Swapping residues in a nanobody against a Tessaracoccus DUF4440 protein

The surface this nanobody covers on its target, a DUF4440 domain-containing protein from Tessaracoccus, spans several strands and the helices and loops around them, mixing charged side chains with aromatic and aliphatic ones. The structures here are computer models, and every effect on binding is predicted from them rather than measured.

Target sequence: MDKASGQDVVRLEKELLTSPTRANAARLELLFHPEFTEVGRSGRLWSRKQIIAGLLSEDEWPKVATEDWNVQELSHKVVMVTYQARQGLRVSRHVSIWIRGKAGLQLRYHHATIVPDVALSR

Starting nanobody: QVQLVESGGGSVQAGGSLRLSCAASGSTGSLLLMGWFRQAPGKEREGVAALDVGDGSTYYADSVKGRFTVSLDNAKNTVYLQMNSLKPEDTALYYCAAAIDSPGNDSRYYRYSYWGQGTQVTVSA

Computed backbone of the complex, before any changes:
């Protein structure tokens, strides 16, 4: 996968973290693959409908910081991106699978896992 | 299904203190964050302070760090905002807000679904 295609996936993943996109139902419908599902940080399985409804928001404070981004093209049409997210003491690892189709890239799957927070032991 | 009721607003002179309260009722078992936002006339609403109900983490806007303290009384499902060293620029309508266990909040970051009606804080020079 060339560098421009990898940057497109990271840009799209970061876009999902922004207020304008999370408040825009039409944009969310475009970015989410029809068969999208997600496992959240709690281990619960969420449907596309549940995630889109849950993402629509007026406010997103405090902001999430992201780091340690990595992109891998698993095939011509399948791109995996991984990253770490931080919000206060909460740290989580994330993986997303993006599918390249006729209408562009769409998010097919997202999985989040809590990173155990040793700071809570203080 | 969560109701939020703010109290404790009022008028004080610069340098004074106020303590805001926000009592949560209803389906409170799903609360993740309780927080305070404020809106001055002609300005956008902004986050002030918040507390994670589960791990106790606190968050503050840069403009209030060191002056405001958010705390929680779990037995009463009530969050407090202690506001010290108040300045005229703190004058605003203060809203309590709550983020609950939801698909979006389980995914990446907190979205506030429940809001109180607001309590006015006025700080005179």

Numbering runs sequentially along each chain, not by an antibody scheme. Each candidate is made from and compared with the template, meaning the best design so far.

1. Asp106 to Gly changes a CDR3 residue that hydrogen-bonds to target Arg41, Ser42 and Trp46 and forms a salt bridge with Arg44. The swap is predicted to impair binding. No reliable pose emerges, but losing the side chain's polar network is a plausible cause.

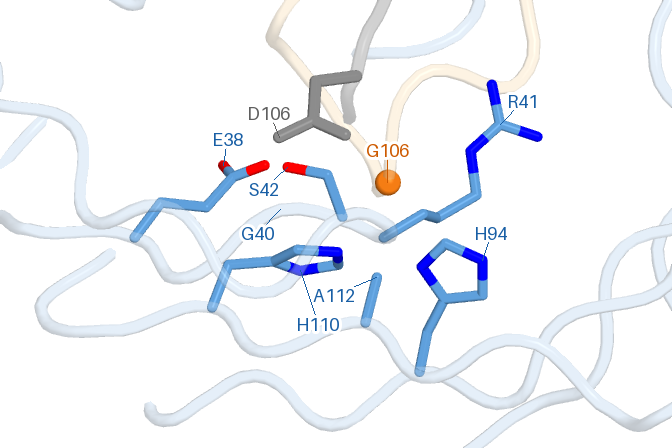
Asp106 to Gly overlaid on the template's pose, with the old side chain gray, the new residue orange and target residues, including Gly40, Arg41 and Ser42, blue. Dashes in these pictures mark polar contacts in a single prediction; some don't hold up in repeat predictions, and the text doesn't count them.

2. Ser107 to Val replaces a CDR3 hydroxyl hydrogen-bonded to target Glu38. This is predicted to impair binding. Valine rests against target Glu38, Gly40 and Ile51, while binder Arg108 loses its salt bridge to Glu13. Nonpolar contact probably compensates poorly for a hydrogen bond to a carboxylate.

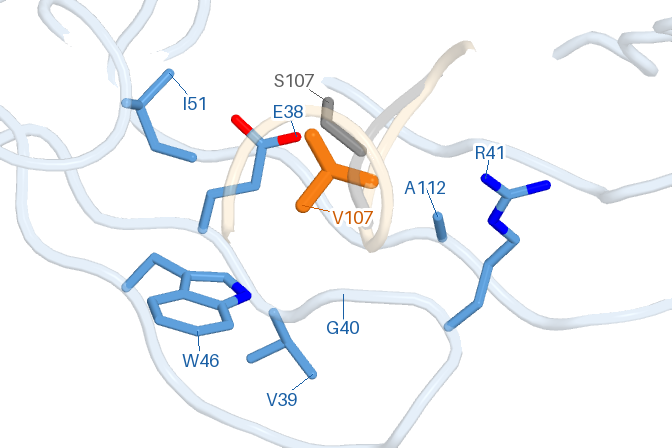
Ser107 to Val beside target Glu38, Gly40 and Ile51.

3. Tyr112 to Arg alters a CDR3 residue that hydrogen-bonds to the backbone of target Trp61. Binding is predicted to be severely impaired. The candidate cannot be placed with confidence, so contacts offer no explanation.

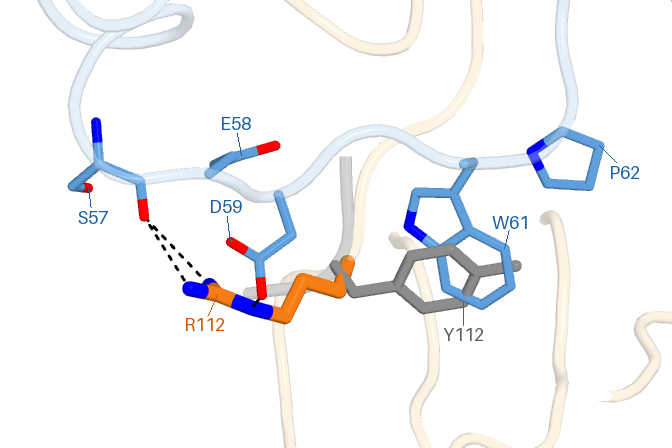
Tyr112 to Arg near target Asp59, Trp61 and Pro62.

4. Asp106 to Pro revisits the aspartate that holds the target's Arg41 and Ser42 loop. Proline is predicted to impair binding. The pose is uncertain, though a residue with neither a polar side chain nor a backbone NH is unlikely to preserve those bonds.

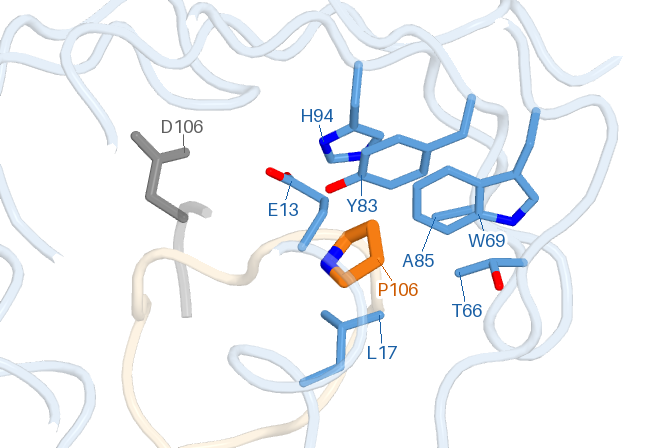
Asp106 to Pro overlaid on the template's pose, with target Glu13, Leu17 and Tyr83.

5. Gly104 to Ser and Tyr109 to Ala come together in CDR3. The glycine only grazes target Arg22, Gly54 and Leu55, while the tyrosine contacts Leu17, Arg22, Glu60 and Val64. The pair is predicted to improve binding and enters the template. Ser104 hydrogen-bonds to the target's Gly54 backbone and lies against Leu55, while Ala109 makes a backbone bond with Leu17 and touches Glu60. Serine may anchor the loop and alanine may give it room, but their contributions cannot be separated.

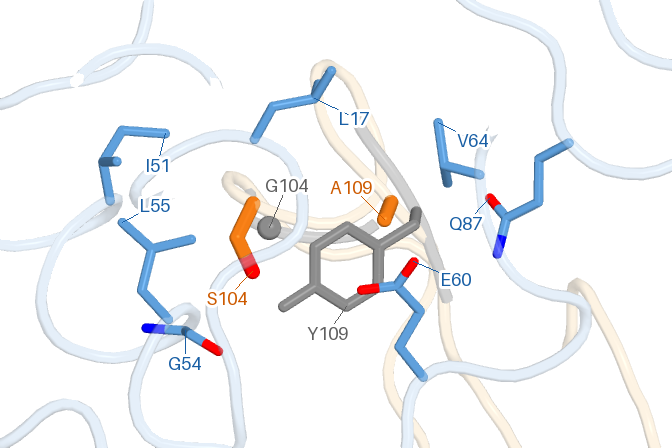
Gly104 to Ser and Tyr109 to Ala among target Leu17, Gly54, Leu55 and Glu60.

6. Leu32 to Tyr changes a CDR1 residue with no consistent target contact. On this template, the swap is predicted to impair binding sharply. No dependable pose is found, leaving the cause unclear.

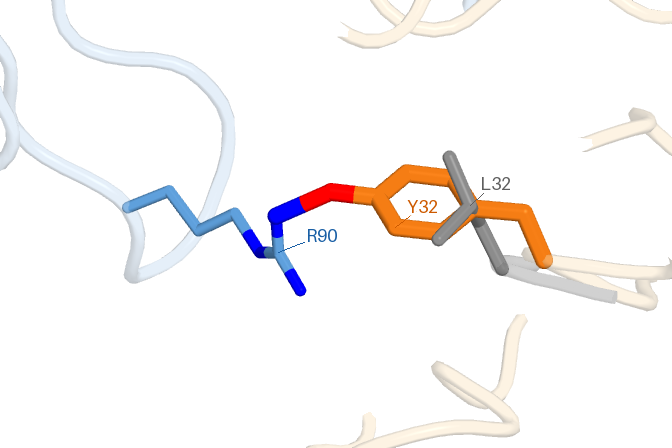
Leu32 to Tyr with target Arg90.

7. Asp101 to Leu replaces a CDR3 carboxylate that forms a salt bridge with target Arg44. It is predicted to improve binding and is carried forward. Leucine packs against Arg44 and the nanobody shifts: binder Leu33 and Tyr59 reach target Arg90, Tyr59 also meets Asp117, and binder Phe37 and Ala50 leave target Trp61. The benefit may come from nonpolar contact with the arginine, the new pose, or both.

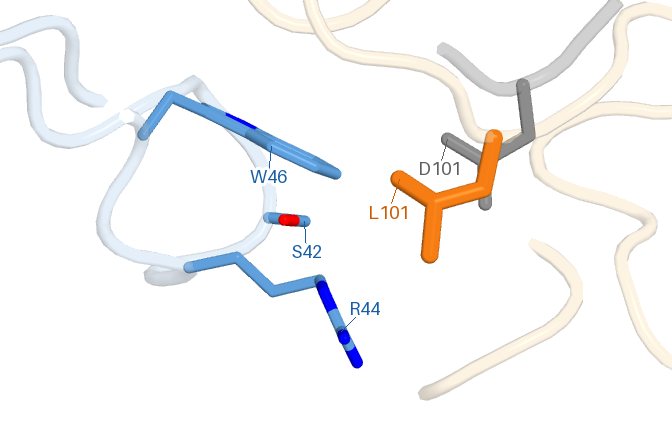
Asp101 to Leu beside target Ser42, Arg44 and Trp46.

8. Leu33 to Asp in CDR1 and Asp52 to Ala in CDR2 alter two partners of target Arg90, which make a packing contact and a salt bridge respectively. Together they are predicted to impair binding. Asp33 takes over the bridge and Ala52 hardly reaches the arginine, suggesting that a relocated charge cannot replace charge and packing combined.

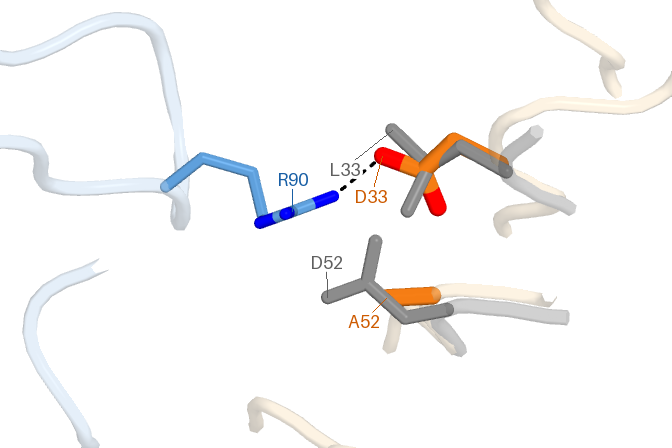
Leu33 to Asp and Asp52 to Ala around target Arg90.

9. Leu101 to Arg exchanges the side chain resting on target Arg44. Impaired binding is predicted. The two arginines now sit close together and probably repel each other.

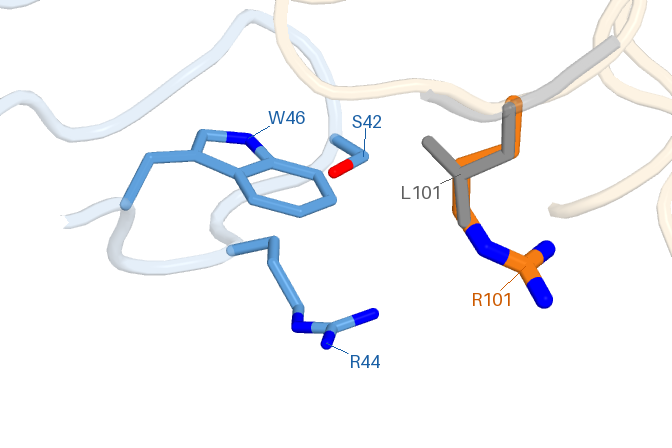
Leu101 to Arg near target Ser42, Arg44 and Trp46.

10. Tyr110 to Gln replaces a CDR3 residue that lies against target Gln87 and Arg90 and hydrogen-bonds with Gln87. The change is predicted to impair binding. Glutamine bonds to both but loses the packing, and binder Arg111 stops packing against target Glu58 and Trp61. The ring's broad surface seems to be worth more than the new polar contact.

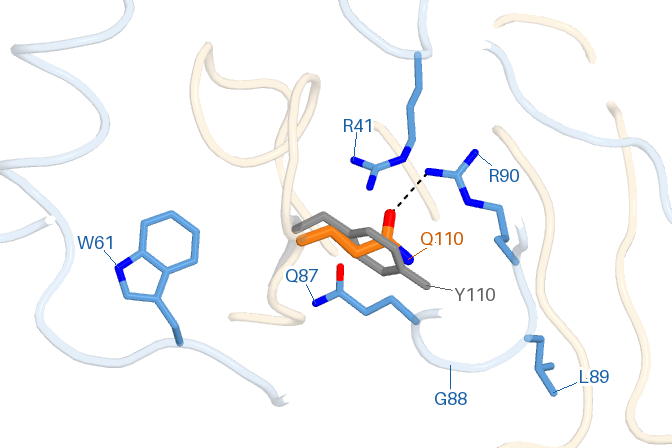
Tyr110 to Gln with target Arg41, Gln87 and Arg90.

11. Ser107 to Tyr changes the serine bonded to target Glu38 and, through its backbone, Arg41. This is predicted to impair binding greatly. The ring contacts target Leu17, Glu38, Leu55 and His110, but both hydrogen bonds disappear and the pose shifts. As with valine, a larger side chain appears unable to keep serine's bonding geometry.

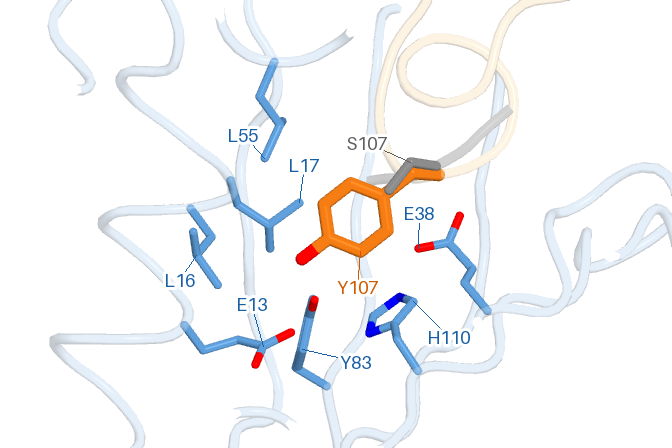
Ser107 to Tyr among target Leu17, Glu38, Leu55 and His110.

12. Ser102 to Arg and Asn105 to Tyr alter two CDR3 residues, the first brushing target Trp46 and the second Arg41 and Trp61. The combination is predicted to impair binding severely. There is no trustworthy pose; added bulk may disturb the loop, but neither swap can be singled out.

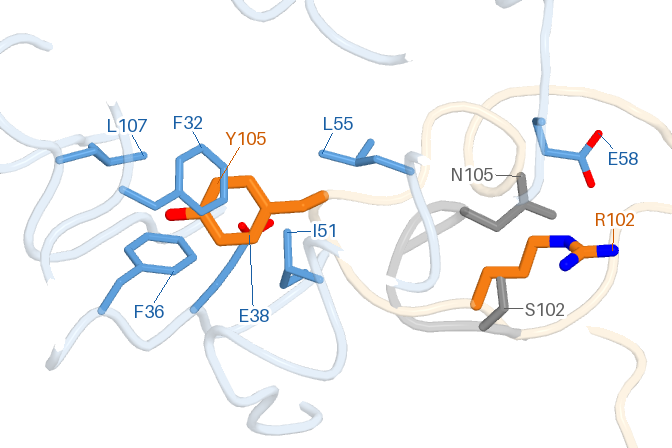
Ser102 to Arg and Asn105 to Tyr overlaid on the template's pose, with target Glu38, Ile51 and Leu55.

13. Leu101 to Glu puts an acid where leucine meets target Arg44. Binding is predicted to be strongly impaired. Glutamate finds no steady partner, and the nanobody shifts, returning its Phe37 and Ala50 to target Trp61. Taken with aspartate and arginine, this suggests the position prefers a nonpolar side chain to either charge.

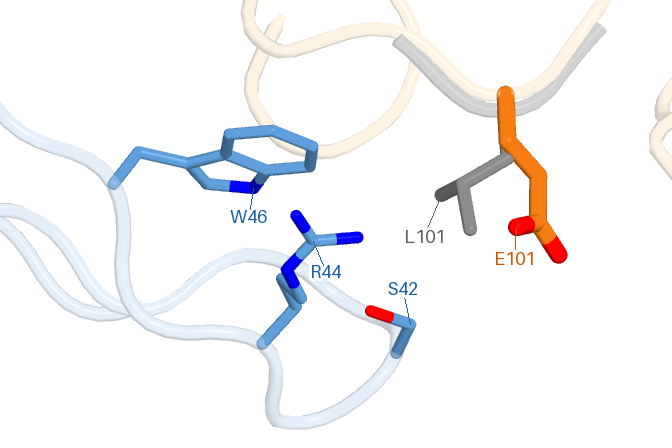
Leu101 to Glu with target Ser42, Arg44 and Trp46.

14. Asp106 to Ser shortens the residue bonded to target Arg41, Ser42 and Trp46. The swap is predicted to impair binding heavily. Serine keeps several hydrogen bonds, but those from the side chain to the Arg41 and Ser42 backbone vanish and the pose moves. A carboxylate can accept bonds from neighboring backbone NH groups at once, which may explain why glycine, proline and serine all fall short.

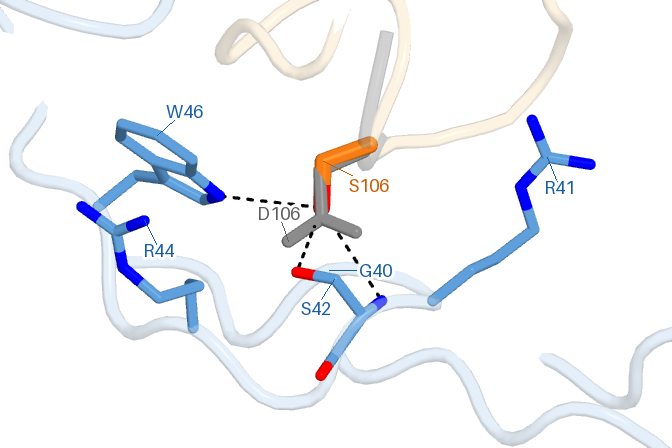
Asp106 to Ser beside target Arg41, Ser42 and Trp46.

15. Arg108 to Lys changes a CDR3 residue that forms salt bridges with target Glu13 and Glu38 and hydrogen-bonds to His110. Lysine is predicted to impair binding. It retains the Glu13 bridge, but loses the other two bonds in a shifted pose. Arginine's branched head probably reaches more partners than a single amine can.

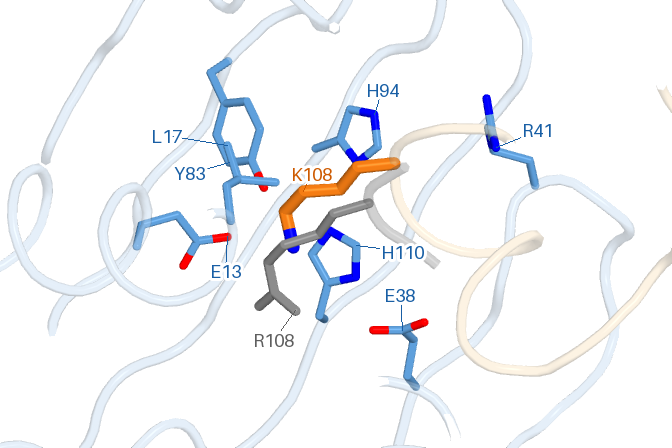
Arg108 to Lys among target Glu13, Glu38 and His110.

16. Leu32 to Tyr is made on the current template, where the leucine just skims target Ser42. Here it is predicted to improve binding, and it joins the template. Tyrosine hydrogen-bonds to target Arg90, although binder Leu101 leaves Arg44 and binder Arg108 loses its Glu38 bridge. Only Leu101 distinguishes this from candidate 6, so the pose that came with it may bring Arg90 within reach.

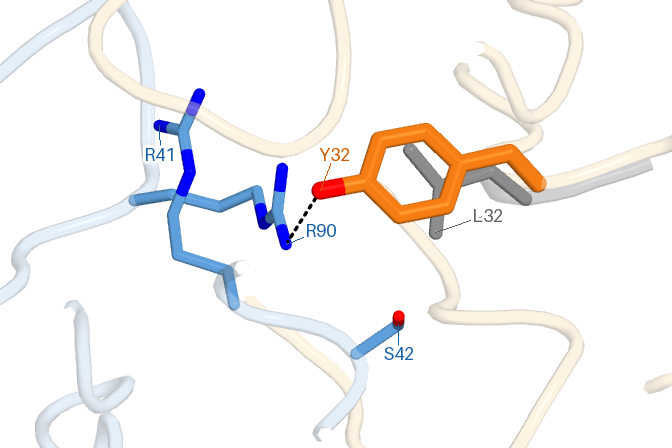
Leu32 to Tyr with target Arg41, Ser42 and Arg90.

17. Arg111 to Lys alters a CDR3 residue that pairs with target Glu58, bonds to the Glu60 backbone and lies against Trp61 and Pro62. Binding is predicted to be essentially unchanged, and the template keeps arginine. Lysine reproduces nearly all these contacts, so either long cation seems adequate.

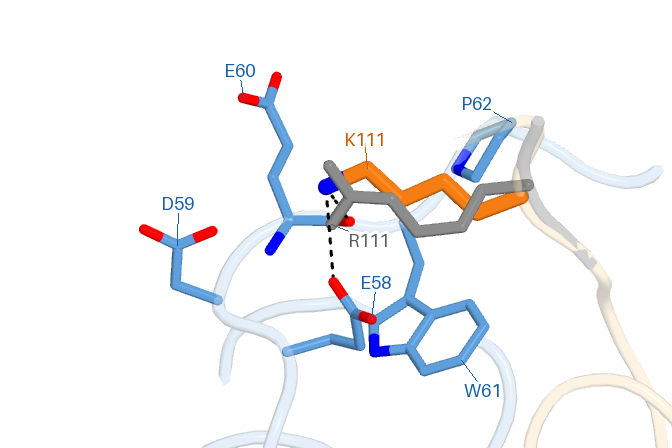
Arg111 to Lys beside target Glu58, Glu60, Trp61 and Pro62.

The best design overall is candidate 16, carrying Leu32 to Tyr, Asp101 to Leu, Gly104 to Ser and Tyr109 to Ala. It is predicted to bind far better than the starting nanobody, with a confidently modelled interface.

Final sequence: QVQLVESGGGSVQAGGSLRLSCAASGSTGSLYLMGWFRQAPGKEREGVAALDVGDGSTYYADSVKGRFTVSLDNAKNTVYLQMNSLKPEDTALYYCAAAILSPSNDSRAYRYSYWGQGTQVTVSA

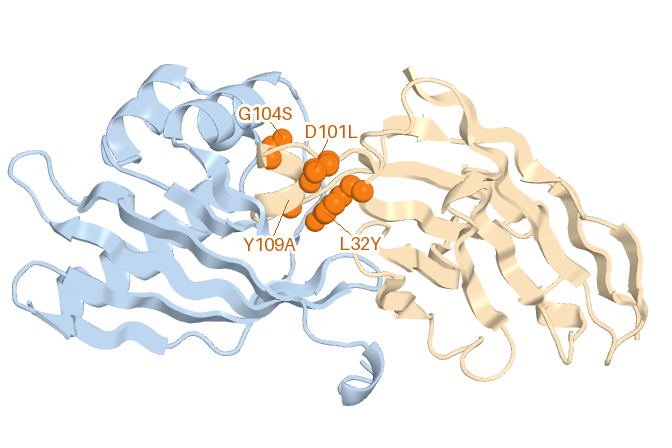
The final complex, with the target pale blue, the nanobody pale orange and the changed side chains as orange spheres.

The predictions favor an interface carried mainly by CDR3. Its polar core wants aspartate at 106 for the target's Arg41 and Ser42 backbone, a small hydroxyl at 107 for Glu38, and arginine at 108 for Glu13 and His110. Around that core, they favor nonpolar leucine at 101 near target Arg44 and Trp46, an aromatic ring at 110 against Gln87 and Arg90, and arginine or lysine at 111 for Glu58. Binder Ser104 and Ala109 are supported as a pair.

Outside CDR3, the favored design surrounds target Arg90 with a hydrogen bond from binder Tyr32, packing from Leu33 and Tyr59, and a salt bridge from Asp52, though Tyr32 is predicted to help only once Leu101 is present. The predictions argue against a charge at 101, extra bulk at 107, arginine at 112, enlarging 102 and 105 together, and moving the acid from 52 to 33.